Nanobody variants against PTS sugar transporter subunit IIB

The target is PTS sugar transporter subunit IIB from Amedibacillus dolichus: MINILLVCSAGMSTSMLMRKMQNEASARGVEAHIWAVGGVNAREAVDAADVVLLGPQIRFQKSSIEDMAKGKPVAVIDMESYGCMNGAKVLDFAIELYNNVAH

The starting nanobody binder, numbered sequentially along its chain: EVQLVESGGGLVQTGDSLRLSCAASGSISSRALMAWFRQAPGKQRELVARVDGGGVAKYADFAKVRFTISRDTAKQTVYLQMSSLRPEDTAVYYCAVFQPWHIYWGQGTQVTVSS

Modelled complex:
């Protein structure tokens, strides 16, 4: 199972994106767990995650999150995919990041 | 609404074993991550081990050899089998469940390892 963490400002757009990502994973038969934090408890969440995706509004925190991640993949969701809630594209991105690192 | 209850902590000697349990009340997703963290006095809370909904475990480096995490999805319960305990394992151990938008934490169980 791929454990995908979204770190972002809390909001309905992020909740919808997560739902679309989960629906896409289910449709493909990919086992994924997708959850989000709004900033509080980010370190503990990053420690538990396989892949960390940042909302575009917090891209300036990328290096801080990478330090917490200790080599796990951390990347910023592009503004278009986030704004359009393109769950399939964001899921593809997360899977690619996951597959490109040692487990 | 989700409540986590840890048990199994205590005072033990170096080299002893302990098994921690944590049961969740309320509904959690079968996909949710369940984890054990620990916090020693004056230190930050650190991950010990986590297990995903598919049963795949990952461990902190200090735990890889001596500790085993497991879960019972039907009982919504996570376990930590700790072996070959050392004084540096002395800490409060916390259970955590990772759900959308919230990390639920137990109140913690004290583990004290004397030399």
């Amino acid at each position: 199972m791929i454990n995908i963490l979204l770190v972002c400002s809390a909001g309905m757009s992020t909740s919808m994106l997560m739902r679309k990502m989960q629906n896409e994973a289910s449709a493909r038969g990919v086992e994924a767990h997708i959850w989000a934090v709004g900033g509080v408890n980010a370190r503990e969440a990053v420690d538990a995650a396989d892949v960390v995706l940042l909302g575009p509004q917090i891209r300036f925190q990328k290096s801080s999150i990478e330090d917490m991640a200790k080599g796990k993949p951390v990347a910023v969701i592009d503004m278009e995919s986030y704004g359009c809630m393109n769950g399939a594209k964001v899921l593809d991105f997360a899977i690619e990041l996951y597959n490109n690192v040692a487990h | 609404e989700v409540q986590l209850v840890e048990s199994g902590g205590g005072l033990v000697q170096t080299g002893d074993s302990l098994r921690l349990s944590c049961a969740a009340s309320g509904s959690i997703s079968s996909r949710a991550l369940m984890a054990w963290f620990r916090q020693a006095p004056g230190k930050q809370r650190e991950l010990v081990a986590r297990v995903d909904g598919g049963g795949v475990a990952k461990y902190a480096d200090f735990a890889k050899v001596r500790f085993t995490i497991s879960r019972d999805t039907a009982k919504q319960t996570v376990y930590l089998q700790m072996s070959s305990l050392r004084p540096e394992d002395t800490a409060v151990y916390y259970c955590a469940v990772f759900q959308p938008w919230h990390i639920y934490w137990g109140q913690g169980t004290q583990v004290t390892v004397s030399s």

All structures and binding effects here are predicted by computer, not measured experimentally.

1. Q: What happens with asparagine in place of the binder's Asp52 and tyrosine in place of Lys58, both in CDR2? A: Predicted affinity is lower. Asp52 lay against target Met1 and hydrogen-bonded to target Asn3, while Lys58 formed a salt bridge with target Asp50. Neutral tyrosine cannot reproduce that pairing, which may matter, but the variant has no reliable pose. The starting design remains the current lead.

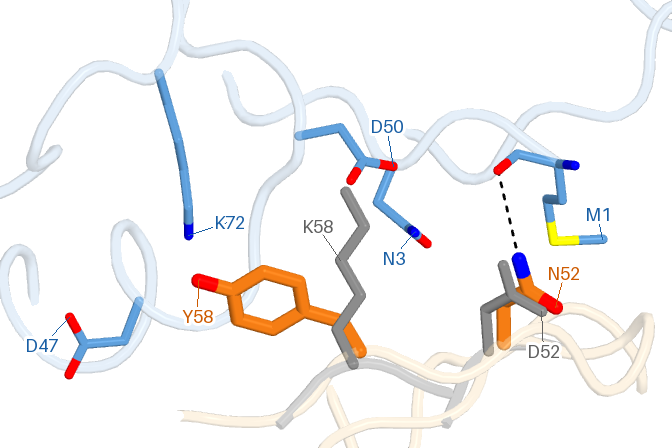
Asn52 and Tyr58 near target Met1, Asn3 and Asp50, with old side chains gray, new ones orange and target residues blue. Throughout, dashed lines are the polar contacts of just the one model drawn; the discussion ignores those that don't recur across predictions.

2. Q: How about lysine in place of Arg50 and glutamine in place of Asp52, in CDR2? A: The modelled interface deteriorates, with no dependable pose. Arg50 bridged to target Asp50 and hydrogen-bonded to the target's Ala48 backbone. Lysine keeps the charge but may struggle to do both jobs, and glutamine may be too long beside target Asn3.

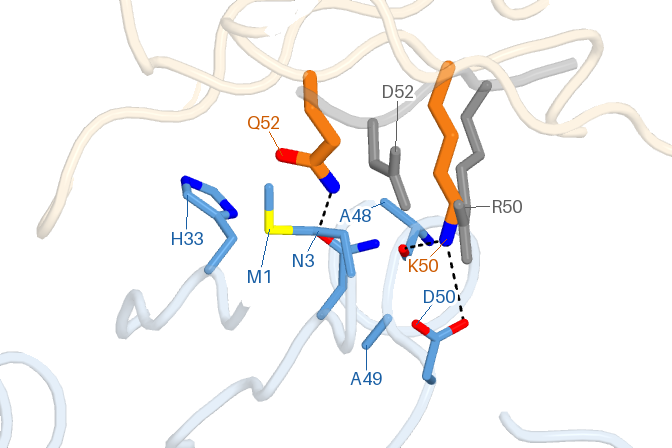
Lys50 and Gln52 near target Asn3, Ala48 and Asp50.

3. Q: What about lysine in place of Arg50, tyrosine in place of Asp52 and, in CDR3, leucine in place of Phe98? A: Predicted affinity is much lower. Phe98 rested on target Trp35, Ala45 and Ala48, its backbone bonding to target His33. Leucine probably covers this hydrophobic patch less well, although the pose is uncertain and the CDR2 swaps may contribute.

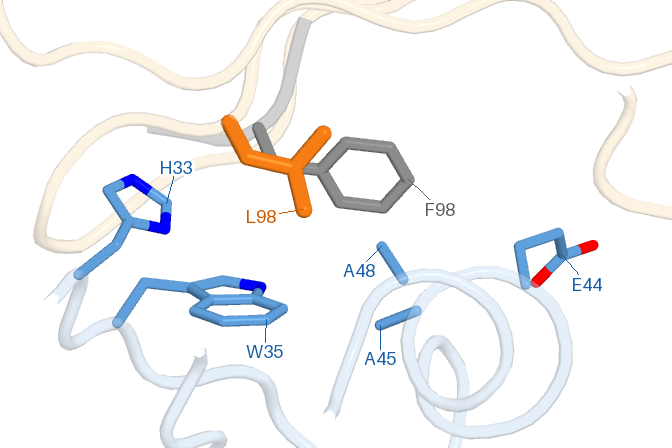
Leu98 near target His33, Trp35, Ala45 and Ala48.

4. Q: What comes of methionine in place of CDR1's Leu33 and tryptophan in place of CDR3's Gln99? A: The modelled interface deteriorates. Leu33 nestled against target Asn3, His33, Trp35 and Ala48, whereas Gln99 only grazed that tryptophan. Longer or bulkier side chains might crowd the area, but no trustworthy pose shows this.

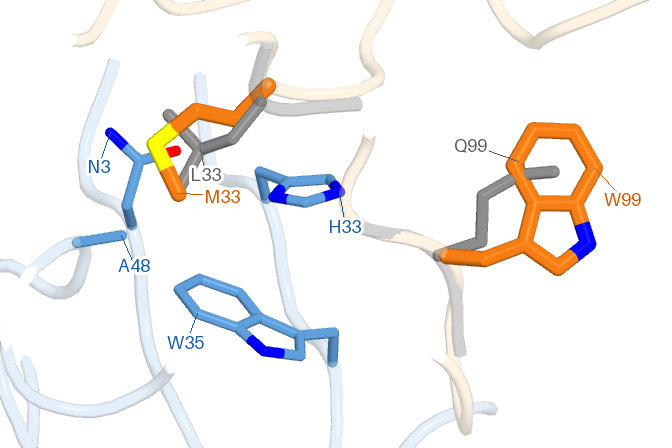
Met33 and Trp99 near target Asn3, His33, Trp35 and Ala48.

5. Q: How does the binder fare with lysine in place of CDR1's Arg31, proline in place of Asp52 and isoleucine in place of Phe98? A: Predicted affinity is far lower, and the pose is unresolved. Arg31 leaned on target Gln22. Proline's side chain cannot hydrogen-bond to target Asn3, and isoleucine offers target Trp35 no ring, so several causes are plausible.

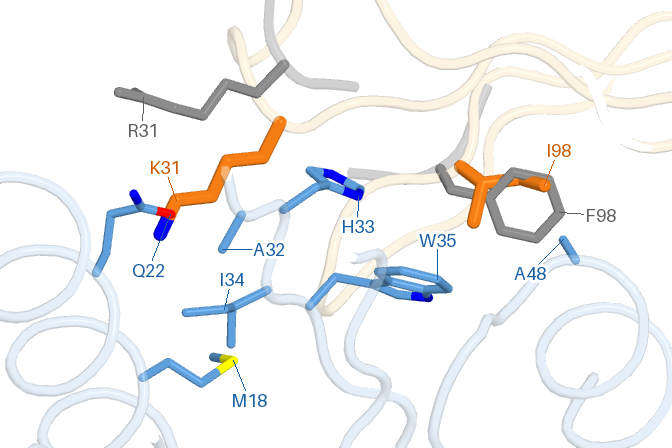
Ile98 and Lys31, laid onto the earlier pose, near target Gln22, His33 and Trp35.

6. Q: What happens with isoleucine in place of Arg31 and serine in place of CDR2's Gly54? A: The modelled interface improves. Position 31 trades target Gln22 for target Met1, and Ser54 now presses against the same methionine, which glycine only brushed. Better cover for this hydrophobic residue may explain the gain, through either swap. This variant becomes the current lead.

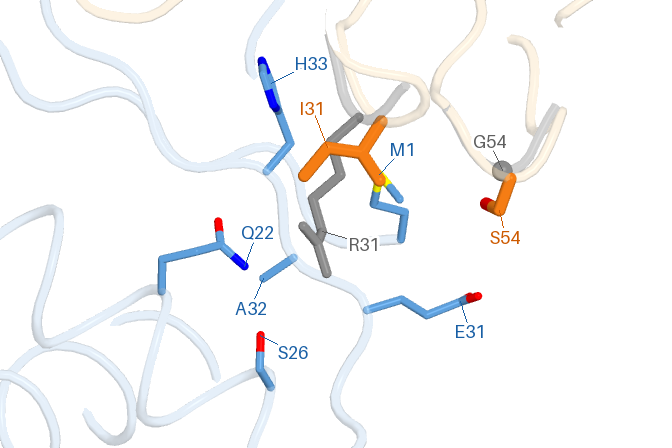
Ile31 and Ser54 near target Met1, Gln22 and His33.

7. Q: What about valine in place of Ile31 and tyrosine in place of Phe98? A: The modelled interface deteriorates sharply, leaving no credible pose. Valine has less reach toward target Met1. Tyrosine keeps the ring, but its hydroxyl may sit poorly by target Ala45 and Ala48.

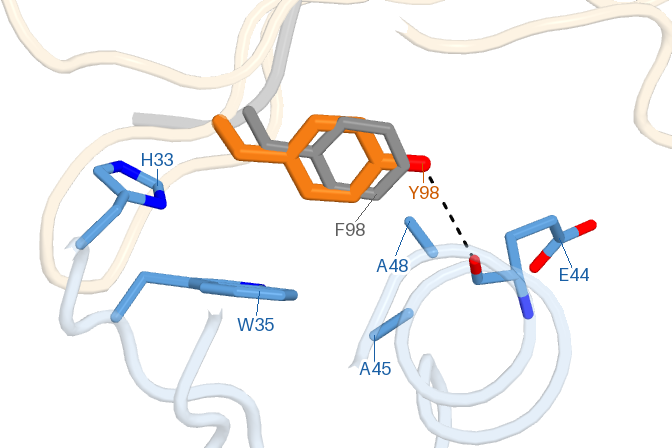
Tyr98 near target Trp35, Glu44, Ala45 and Ala48.

8. Q: How about isoleucine in place of Leu33 and leucine in place of CDR3's Trp101? A: Predicted affinity is much lower. Leu33 touched target Asn3 and Ala48. Trp101 spread across target Ser9, Ala10, Thr14, Met18, Ala36 and Val37, hydrogen-bonding to Ser15 and the Ala36 backbone. Leucine's side chain cannot bond to that serine, a possible cause, though the new pose is uncertain.

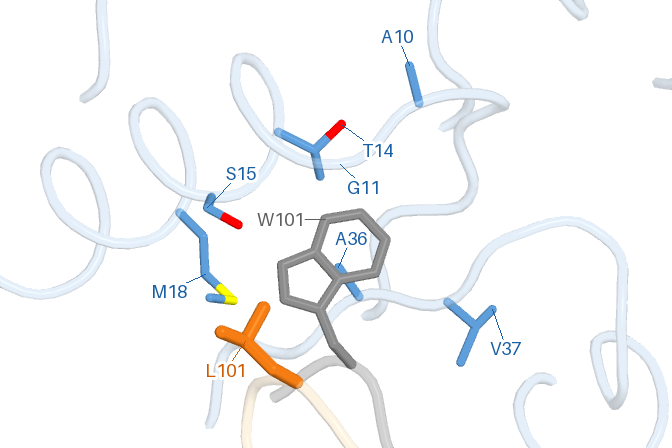
Leu101 near target Thr14, Ser15, Met18 and Ala36.

9. Q: What comes of serine in place of both Ile31 and Phe98? A: A large deterioration of the modelled interface follows, without a reliable pose. Small polar side chains would probably leave target Met1 and the patch around target Trp35 poorly covered.

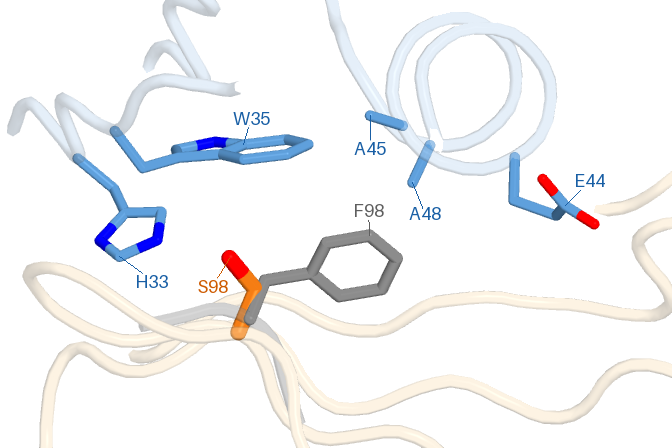
Ser98, laid onto the earlier pose, near target Trp35, Ala45 and Ala48.

10. Q: What about asparagine in place of Arg50 and isoleucine in place of CDR3's Pro100? A: Predicted affinity is lower. Short, neutral asparagine cannot make arginine's salt bridge to target Asp50, while Pro100 only skimmed target Met18 and Trp35. The lost charge is a plausible cause, but the variant's placement is unclear.

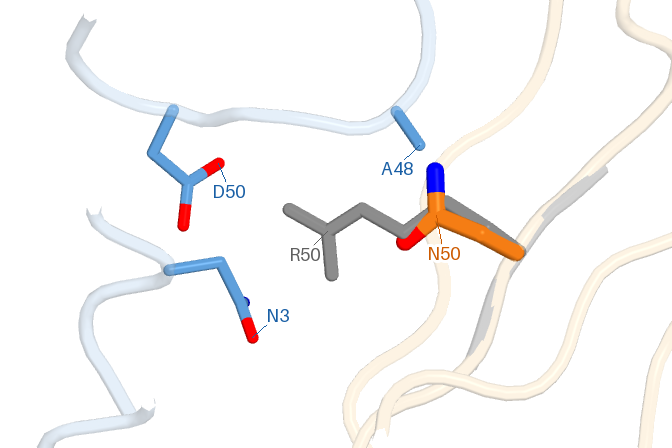
Asn50, laid onto the earlier pose, near target Asn3, Ala48 and Asp50.

11. Q: What happens with glutamate in place of Trp101 and threonine in place of Ile103, both in CDR3? A: The modelled interface improves greatly. Glu101 gives up tryptophan's broad packing but keeps a hydrogen bond to target Ser15 and adds a salt bridge to target Arg19. Thr103 just grazes target Val37, whereas isoleucine rested on target Ala45. Elsewhere, Ile31 gains a backbone bond to target His33, Leu33 packs on target Trp35, and Asp52 bonds to target Asn3. The swaps may let the whole binder seat better, and this variant is now the current lead.

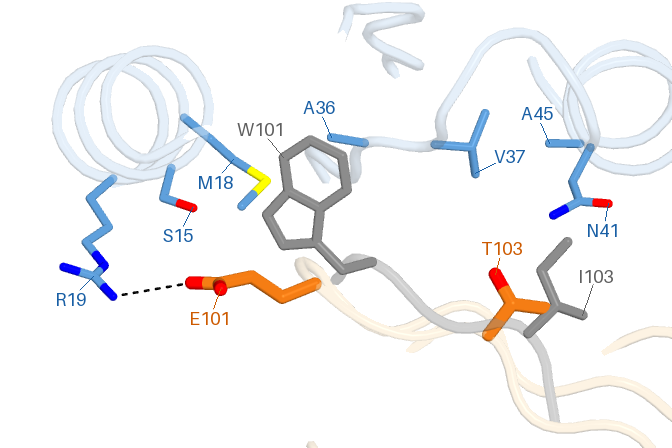
Glu101 and Thr103 near target Ser15, Arg19, Val37 and Ala45.

12. Q: How about isoleucine in place of Leu33 and tyrosine in place of Glu101? A: Predicted affinity is far lower. The binder shifts, neither new residue holds a steady contact, and Ser54 loses a hydrogen bond to target Glu31. Tyrosine lacks the charge that paired with target Arg19, while isoleucine's branching may fit poorly against target Trp35.

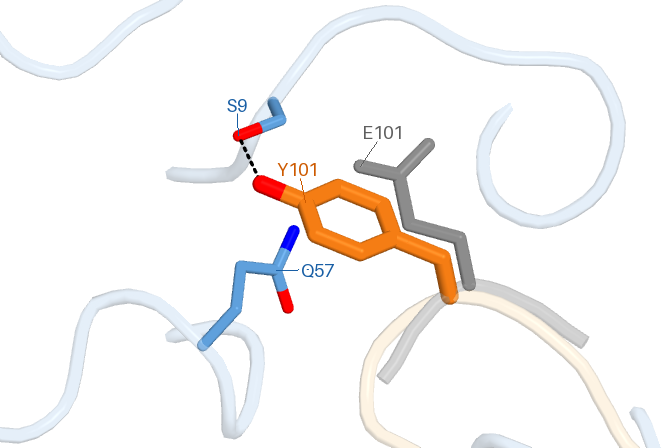
Tyr101 with target Ser9 and Gln57, the old binder laid onto the new pose.

13. Q: What about leucine in place of CDR1's Ile28, and glycine in place of both Ser54 and Pro100? A: Predicted affinity is higher. Position 28 has no lasting contact either way. Gly54 gives up serine's bond to target Glu31 and only brushes target Met1, while Gly100 retains proline's backbone bond with target Ala36. Ile31 exchanges its backbone bond to target His33 for packing on target His33 and Gln22, and Asp52 gains a bond to the target's Met1 backbone. Glycine's flexibility may permit this resettling, though the contacts give no clear cause. This variant takes over as the current lead.

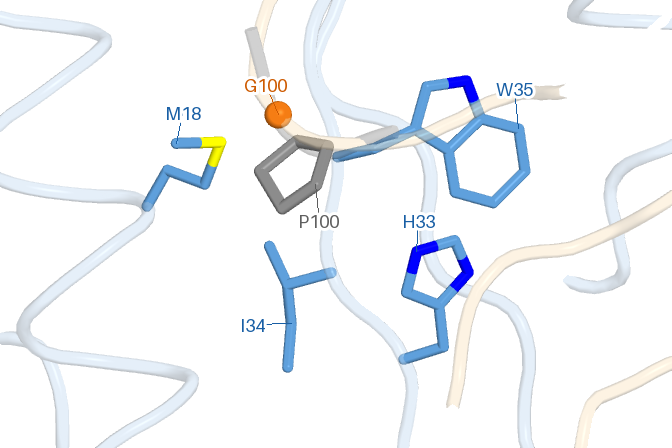
Gly100 near target Met18, His33, Ile34 and Trp35.

14. Q: What comes of leucine in place of each of Ile31, Asp52 and Gln99? A: The modelled interface deteriorates severely, with no dependable pose. Ile31 fitted against target Met1, Gln22 and His33, while Gln99 made only glancing contact. Leucine cannot supply Asp52's hydrogen bonds to target Met1 and Asn3, which may account for part of the loss.

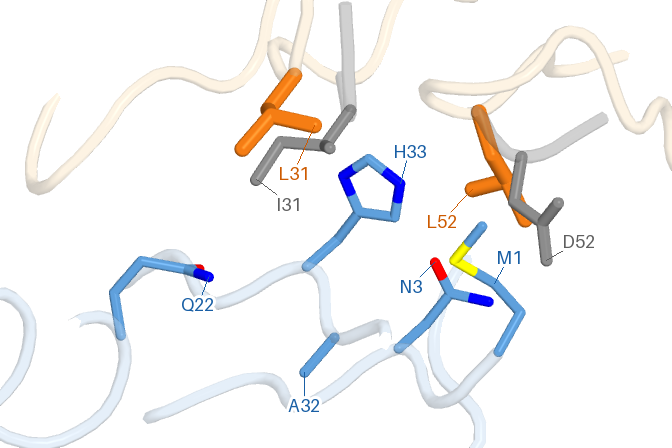
Leu31 and Leu52 near target Met1, Asn3, Gln22 and His33.

15. Q: How about tyrosine in place of Ile31 and tryptophan in place of Leu33? A: Predicted affinity is much lower. Large rings may not fit where Ile31 met target His33 and Leu33 met target Asn3, Trp35 and Ala48, though the pose is too uncertain to confirm crowding.

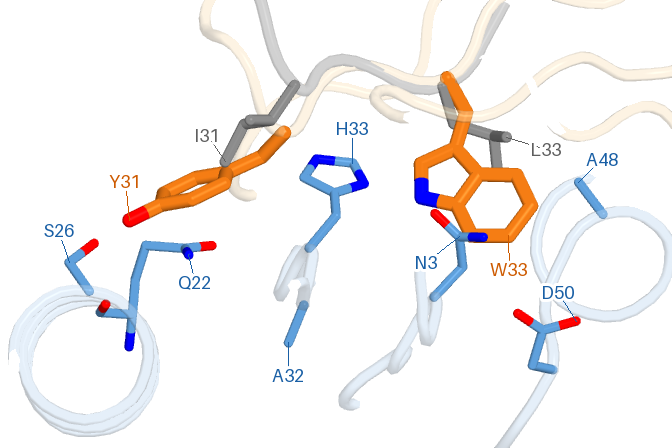
Trp33 and Tyr31, laid onto the earlier pose, near target Asn3, Gln22, His33 and Ala48.

16. Q: What happens with lysine in place of CDR2's Gly53 and, in CDR3, serine in place of Gly100 and asparagine in place of His102? A: The modelled interface deteriorates. Lys53 lies against target Met1, which glycine only grazed. Ser100 keeps the backbone bond with target Ala36, and Asn102 skims that alanine as histidine did. Asp52, however, loses its bond to target Asn3, perhaps nudged by the neighbouring lysine.

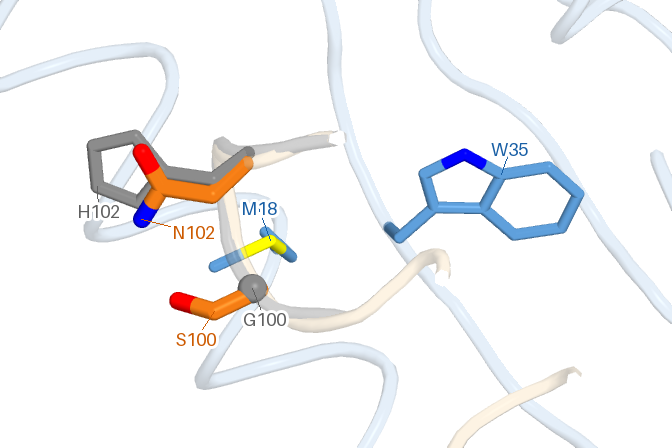
Ser100 and Asn102 near target Met18 and Trp35.

Variant 13 is the best overall, with a confidently modelled interface and predicted affinity far above the start. It carries Leu28, Ile31, Gly100, Glu101 and Thr103: EVQLVESGGGLVQTGDSLRLSCAASGSLSSIALMAWFRQAPGKQRELVARVDGGGVAKYADFAKVRFTISRDTAKQTVYLQMSSLRPEDTAVYYCAVFQGEHTYWGQGTQVTVSS

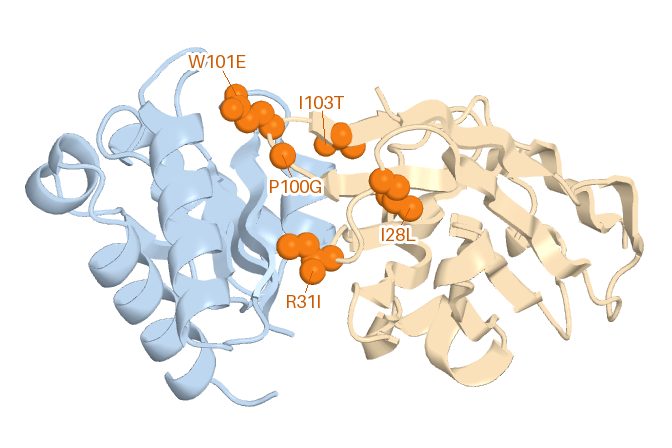
The final complex, with the target pale blue, the binder pale orange and side chains that differ from the start as orange spheres.

The predictions favor a hydrophobic centre, with binder Phe98 and Leu33 on target Trp35 and Ala48, and Ile31 against target Met1, Gln22 and His33. Around it they favor polar partners: binder Arg50 and Lys58 for target Asp50, and Asp52 for target Asn3 and the Met1 backbone. In CDR3, Gly100 bonds to the target's Ala36 backbone, while Glu101 bonds to target Ser15 and packs on target Met18, its earlier salt bridge absent from the final model. The binder's framework contributes too, with Arg45 pairing with target Glu44 and Phe37 and Trp105 packing against it.

The predictions argue against replacing binder Leu33, Arg50, Asp52 or Phe98, even conservatively, and against bulky rings at 31 and 33 or leucine or tyrosine at 101. Since every variant combines swaps, these preferences for single positions remain inferences.